# Designing a minibinder for a bacterial sulfurtransferase

The target is a bacterial sulfurtransferase: MSSIEVNGKQFEVDEEGYLANLNEWEPAVGEAMAAAEDQTLTDEHWDIINFLREYYEEYQIAPAVRVLTKAVGKRLGKEKGNSKYLYELFPYGPGKQACKYAGLPKPTGCV

The binder starts as: GDEDEYDDDWSDEEGQRDLRQEIAALEQAVAIYQAEEREARRNGRPMSPRDAAKLRKILKRRRKRRRIYRRVLRRRYQ

Co-folded model of the target and the binder:
Amino acid sequence: MSSIEVNGKQFEVDEEGYLANLNEWEPAVGEAMAAAEDQTLTDEHWDIINFLREYYEEYQIAPAVRVLTKAVGKRLGKEKGNSKYLYELFPYGPGKQACKYAGLPKPTGCV
Amino acid sequence: GDEDEYDDDWSDEEGQRDLRQEIAALEQAVAIYQAEEREARRNGRPMSPRDAAKLRKILKRRRKRRRIYRRVLRRRYQ
Repeated sequence: MSSIEVNGKQFEVDEEGYLANLNEWEPAVGEAMAAAEDQTLTDEHWDIINFLREYYEEYQIAPAVRVLTKAVGKRLGKEKGNSKYLYELFPYGPGKQACKYAGLPKPTGCV
Repeated sequence: GDEDEYDDDWSDEEGQRDLRQEIAALEQAVAIYQAEEREARRNGRPMSPRDAAKLRKILKRRRKRRRIYRRVLRRRYQ
């Protein structure tokens, strides 16, 4: 296990950068993880991250891609409810990046 | 709500893969919560109301996804 430092506090991460203790997550952790990958989280990123955290709280799984794109279309507009927009926000993999920054477990069926 | 997601057509290859992946993840989540339920009973305590409510939601979701998947398979082979 490695760790990252956020605002003077250490957070354990696994070898792929996912948070070890999900209950320790706070938004600054997500921003630090994104910054390490040269990403700045905009309001649109946070809309998706917040949806993922809500979904996980309710069902204890990450949503399938089709569920995520549909939710994005509802929340941000029909023109954004698609994989192209998700990859614009999360170029290294929307499921993997968004879950990592959201402090959720590595998705088992991630796309 | 959760009532409108089954209106989508999940019959394409990506949809079927998504259903299998979610069902497998839901089965894993059920196993975790049922193990917690068994441990709580061994210790003479009921599962917390919050965990019990989550288990009920997970079970309902799994049943819904399984039903959709069975429907998709029937249409594929008709």

Every structure and every effect on binding here is computed rather than measured.

## p.Asp2Tyr and p.Asp12Lys

What happens when p.Asp2Tyr and p.Asp12Lys replace acids in the binder's opening loop? The pair is predicted to be harmful, so the starting design stays. Asp2 had no stable partner, but Asp12 formed a salt bridge with target Arg66, which lysine might repel. The variant cannot be placed reliably, leaving its contacts unknown.

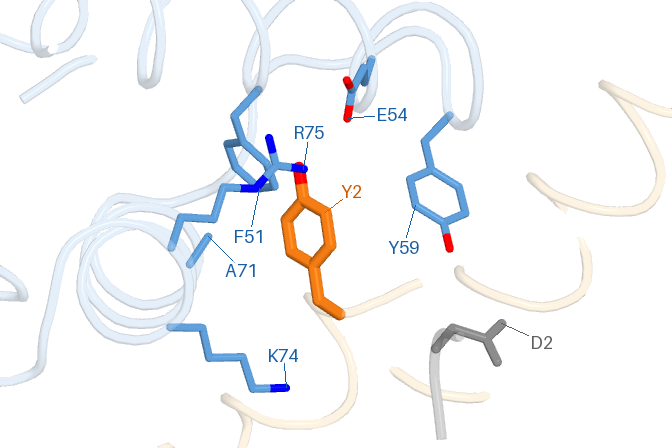
p.Asp2Tyr overlaid on the earlier pose, with the old side chain gray, the new one orange, and target residues including Lys74 and Arg75 blue. Throughout, dashed lines are the polar contacts of just the one model drawn; some don't hold up in repeat predictions, and the text doesn't count them.

## p.Gln21Ala and p.Ala29Arg

How does the first helix take p.Gln21Ala and p.Ala29Arg? They are expected to help, making this the best design so far. Position 21 gives up its packing against target Gly109, while Arg29 lies against target Gln60 and hydrogen-bonds to its backbone, where alanine hardly reached. Binder Arg61 also gains a hydrogen bond to target Tyr59. Arginine's reach may explain the gain, though neither change is tested alone.

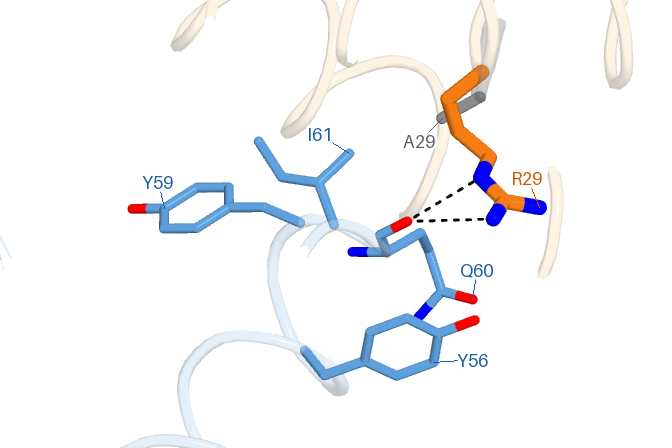
p.Ala29Arg with target Tyr59, Gln60 and Ile61.

## p.Asp4Glu, p.Ala31Arg and p.Arg65Met

What about p.Asp4Glu in the loop, p.Ala31Arg in the first helix and p.Arg65Met in the second? Together they are predicted to be very helpful, and all are carried forward. Position 4 trades a salt bridge with target Lys74 for packing against Lys70, while positions 31 and 65 make little or no contact before or after.

Elsewhere, binder Trp10, Asp18 and Glu22 gain packing against target Lys70, Arg66 and Val67 respectively, although binder Arg61 loses its new hydrogen bond. The binder may be settling more closely, but no single change can claim the credit.

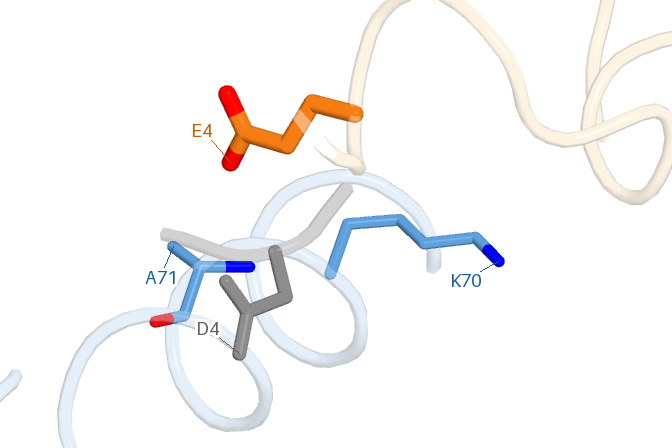
p.Asp4Glu with target Lys70 and Ala71, the old binder overlaid on the new pose.

## p.Glu4Asp and p.Arg29Ala

What follows if p.Glu4Asp and p.Arg29Ala restore the original residues? This is expected to hurt relative to the best design so far, and is dropped. Asp4 lets go of target Lys70, as do binder Asp7's salt bridge and Asp9's packing. Ala29 only grazes target Gln60 and Ile61, where arginine rested, so lost reach is a plausible cause.

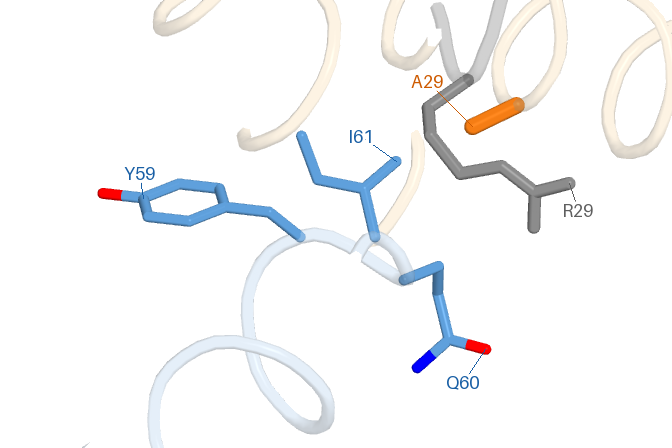
p.Arg29Ala with target Tyr59, Gln60 and Ile61.

## p.Asp12Ser, p.Glu39Arg and p.Lys54Leu

How do the charge changes p.Asp12Ser, p.Glu39Arg and p.Lys54Leu fare? They are predicted to be very harmful and are discarded. Ser12 loses the salt bridge to target Arg66, and Leu54, in the second helix, swaps one with target Glu57 for packing against Gln60. Position 39 stays clear of the interface. Bridges from binder Asp7 and Lys57 also vanish, suggesting that charge pairing matters collectively.

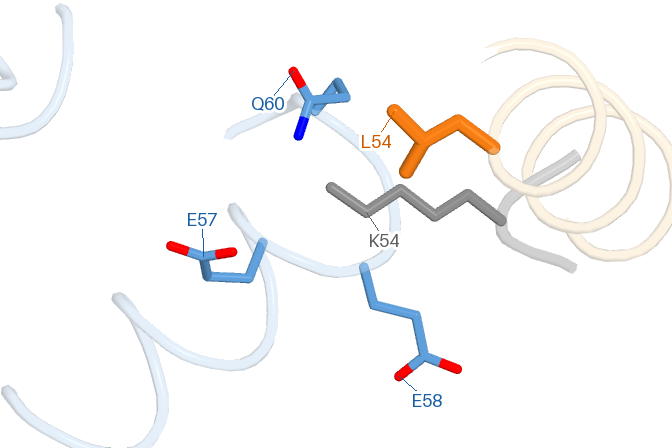
p.Lys54Leu with target Glu57, Glu58 and Gln60.

## p.Asp9Trp and p.Arg29Met

What if p.Asp9Trp and p.Arg29Met exchange charges for hydrophobic groups? The pair is predicted to be harmless, but offers no gain and is not kept. In the loop, Trp9 loses the salt bridge to target Lys70, yet keeps the backbone hydrogen bond to Arg66 and spreads over Arg66, Thr69 and Lys70. Met29 leaves target Ile61 but still lies against Gln60, hinting that length counts more than charge there.

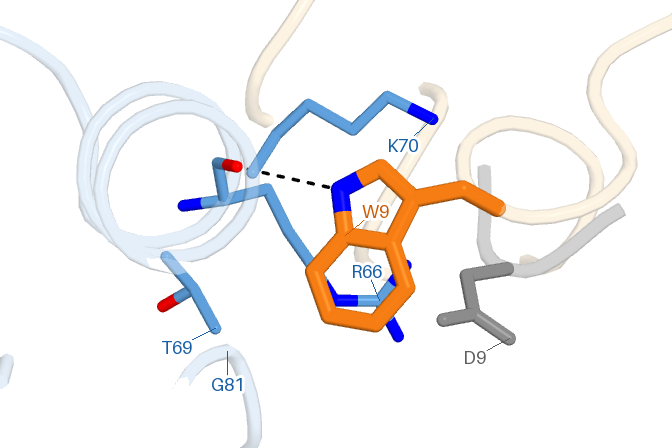
p.Asp9Trp with target Arg66, Thr69 and Lys70.

## p.Asp18Ile, p.Leu26Ser and p.Ile58Met

Where do the helix changes p.Asp18Ile, p.Leu26Ser and p.Ile58Met lead? They are expected to hurt badly and are rejected. Ile18 lacks aspartate's hydrogen bond to the backbone of target Arg66, and the small, polar Ser26 scarcely meets target Ile61, which leucine covered. Met58 keeps target Tyr59 and adds Gln60, but binder Glu22 loses its hydrogen bond to target Tyr55. Any of these losses could contribute.

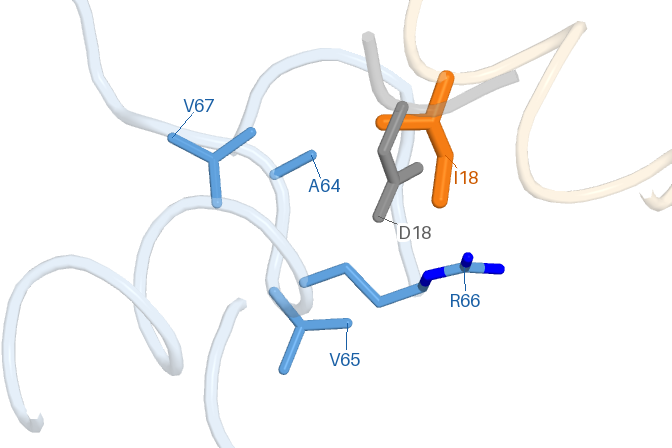
p.Asp18Ile with target Ala64, Val65, Arg66 and Val67.

## p.Asp7Ser and p.Ala25Ser

What does serine do in the loop and first helix, through p.Asp7Ser and p.Ala25Ser? The variant is expected neither to help nor to hurt, and is set aside. Ser25 loses target Thr108 but remains against Ile61. Ser7 gives up the salt bridge to target Lys70, which therefore looks dispensable.

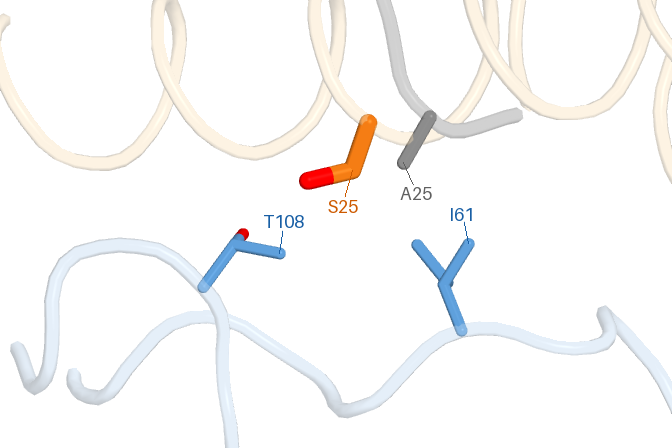
p.Ala25Ser with target Ile61 and Thr108.

## p.Glu3Phe and p.Glu22Arg

And if p.Glu3Phe and p.Glu22Arg replace glutamates? This is predicted to be very harmful, and the variant, which has no dependable placement, is dropped. Glu3 only brushed target Lys78. Glu22, in the first helix, hydrogen-bonded to target Tyr55 and the Ala64 backbone while nestling among Ile61, Pro63 and Val67. Arginine, a longer hydrogen-bond donor, probably cannot replace that acceptor.

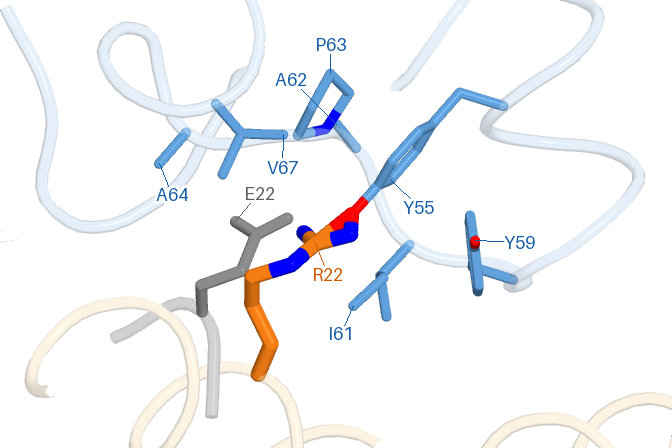
p.Glu22Arg with target Tyr55, Ile61, Pro63, Ala64 and Val67.

## p.Glu4Asp, p.Ala21Phe and p.Ile58Tyr

How does p.Glu4Asp combine with the aromatic changes p.Ala21Phe and p.Ile58Tyr? The set is expected to hurt greatly and is not kept. Previously, Glu4 rested against target Lys70, Ala21 skimmed target Thr108 and Gly109, and Ile58 lay against target Tyr59. The rings may crowd the interface, but without a trustworthy pose that remains a guess.

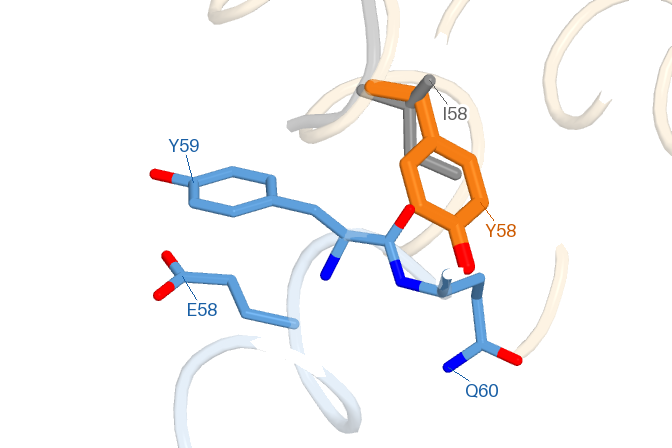
p.Ile58Tyr overlaid on the earlier pose, with target Glu58, Tyr59 and Gln60.

## p.Glu4Ile and p.Arg61Ala

What comes of p.Glu4Ile with p.Arg61Ala in the second helix? Predicted to be very harmful, this variant is also discarded. Arg61 hydrogen-bonded to target Tyr55 and lay against both Tyr55 and Tyr59, which a methyl group is unlikely to manage. The new contacts are uncertain, and the loop change may share the blame.

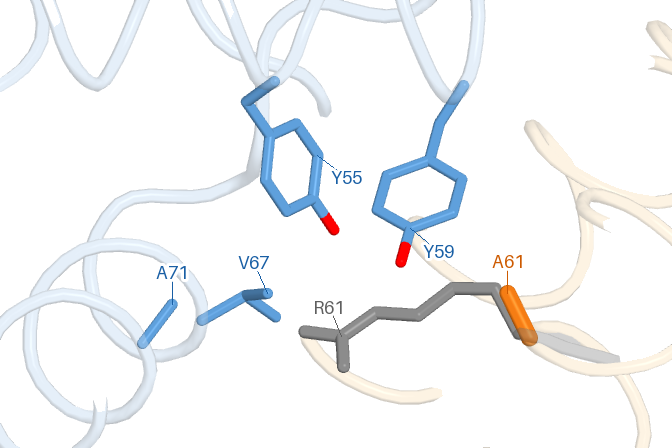
p.Arg61Ala overlaid on the earlier pose, with target Tyr55 and Tyr59.

## p.Glu4Asp, p.Asp18Ser and p.Ala21Gln

What would you expect from p.Glu4Asp, p.Asp18Ser and p.Ala21Gln? They are predicted to be harmless, leaving the best design so far in place. Asp4 and Gln21 make only glancing contact, and binder Glu14 gains packing against target Val65 and Arg66. Unlike isoleucine, Ser18 preserves the hydrogen bond to the target's Arg66 backbone, so that bond may matter more than the charge.

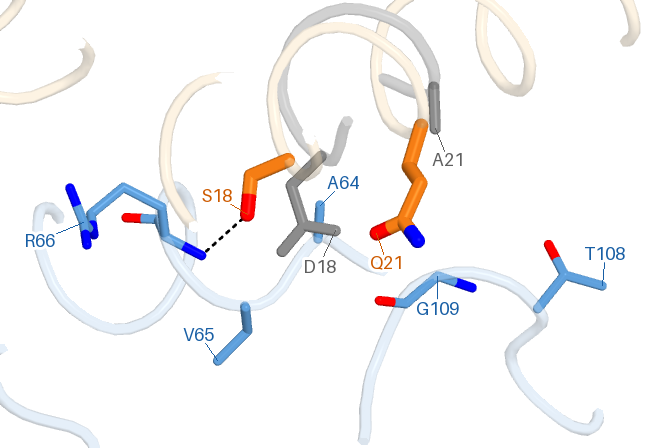
p.Asp18Ser and p.Ala21Gln with target Ala64, Arg66 and Gly109.

## p.Asp9Glu, p.Asp12Gln and p.Glu22Tyr

How does the binder respond to p.Asp9Glu, p.Asp12Gln and p.Glu22Tyr? They are expected to hurt severely and are rejected, with no convincing complex to inspect. Glu9 retains its charge, but Gln12 cannot form the salt bridge to target Arg66, and Tyr22 puts a ring where a carboxylate bonded to target Tyr55 and Ala64. These last changes seem the likelier causes.

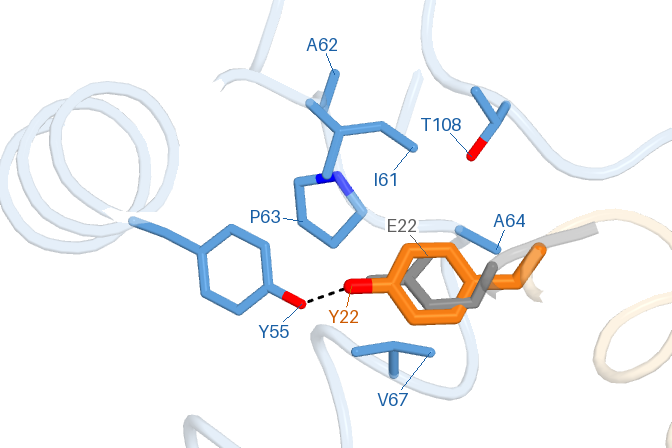
p.Glu22Tyr with target Tyr55, Ile61, Ala64 and Val67.

## p.Asp2Glu, p.Asp9Leu and p.Lys57Ala

Which way do p.Asp2Glu, p.Asp9Leu and p.Lys57Ala move the design? They are predicted to be harmless and go no further. Their respective salt bridges to target Lys74, Lys70 and Glu58 disappear. However, Leu9 keeps the backbone hydrogen bond to target Arg66 and lies along Arg66 and Lys70, while Ala57 meets target Tyr59. Packing may make up for the lost charge pairs.

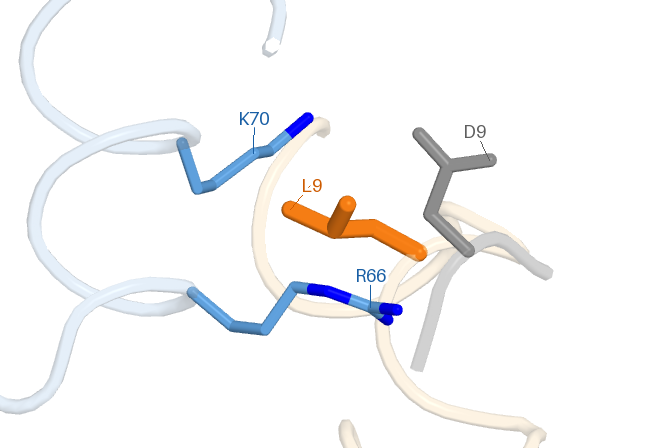
p.Asp9Leu with target Arg66 and Lys70.

## p.Glu4Arg and p.Ala25Leu

What do the larger side chains of p.Glu4Arg and p.Ala25Leu bring? The pair is expected to hurt considerably and is dropped. Arg4 loses contact with target Lys70, perhaps through repulsion. Leu25 keeps target Ile61 but loses Thr108, and binder Glu22 comes away from target Val67. Since serine was tolerated at position 25, leucine may be too bulky.

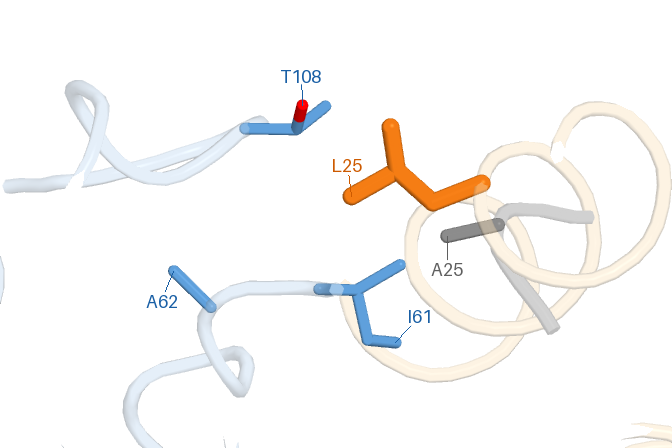
p.Ala25Leu with target Ile61, Ala62 and Thr108.

## p.Ala21Arg and p.Arg29Ala

What if p.Ala21Arg and p.Arg29Ala move an arginine along the first helix? The move is predicted to be very harmful and is not adopted. Arg21 reaches target Gly109, but Ala29 largely gives up target Gln60 and Ile61, and binder Asp7 and Trp10 lose interactions with target Lys70. This again suggests that position 29 needs length, though it is not isolated.

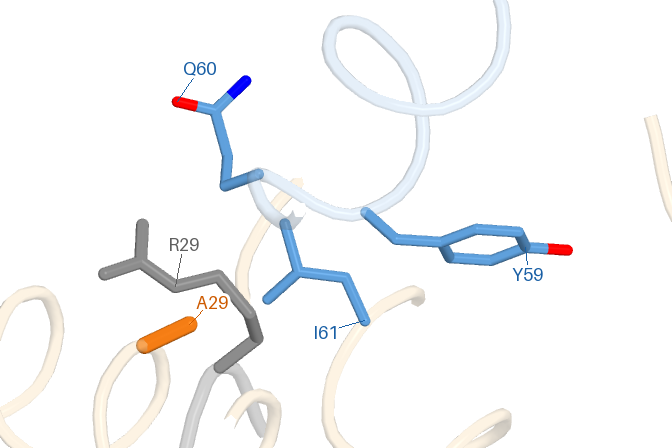
p.Arg29Ala with target Tyr59, Gln60 and Ile61.

## p.Asp2Leu and p.Asp12Pro

How does the loop take p.Asp2Leu and p.Asp12Pro? They are expected to hurt, so neither is kept. Their salt bridges to target Lys74 and Arg66 go, along with the backbone hydrogen bond from binder Asp9 to Arg66. The Lys74 bridge was dispensable earlier, which points toward position 12, where proline removes a charge and may distort the loop.

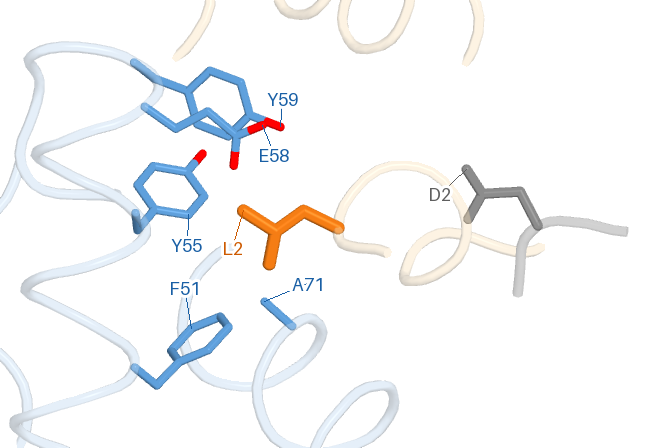
p.Asp2Leu with target Phe51, Tyr55 and Tyr59, the old binder overlaid on the new pose.

## What this target wants from a binder

The best design overall carries p.Asp4Glu, p.Gln21Ala, p.Ala29Arg, p.Ala31Arg and p.Arg65Met, together predicted to be very helpful relative to the start: GDEEEYDDDWSDEEGQRDLRAEIAALEQRVRIYQAEEREARRNGRPMSPRDAAKLRKILKRRRKMRRIYRRVLRRRYQ

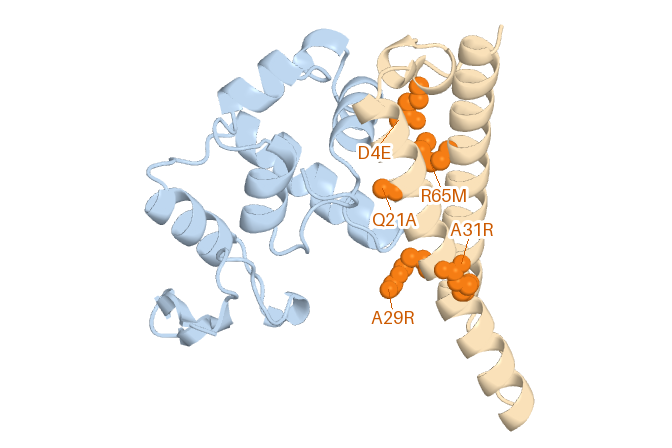
The final complex, with the target pale blue, the binder pale orange and side chains that differ from the start as orange spheres.

The predictions favor a core in which binder Glu22 and Arg61 both hydrogen-bond to target Tyr55, flanked by aliphatic Leu26 and Ile58 against target Ile61 and Tyr59. Along the binder's first helix, they favor a small hydrogen-bonding residue at 18, a small one at 25 and a long one at 29 that reaches target Gln60.

Around this core, they favor an acidic loop facing the target's basic residues, especially binder Asp12 opposite Arg66, and possibly a positive residue at binder position 54 opposite target Glu57. Charges at binder positions 7, 9 and 57 appear negotiable, with position 9 accepting hydrophobic side chains while keeping its backbone hydrogen bond.

Because the changes always come in groups, these preferences are inferences. With that caution, the predictions favor avoiding replacements of binder Asp12, Glu22 or Arg61, alanine at 29, serine at 26, phenylalanine or arginine at 21, and added bulk at 25 or 58.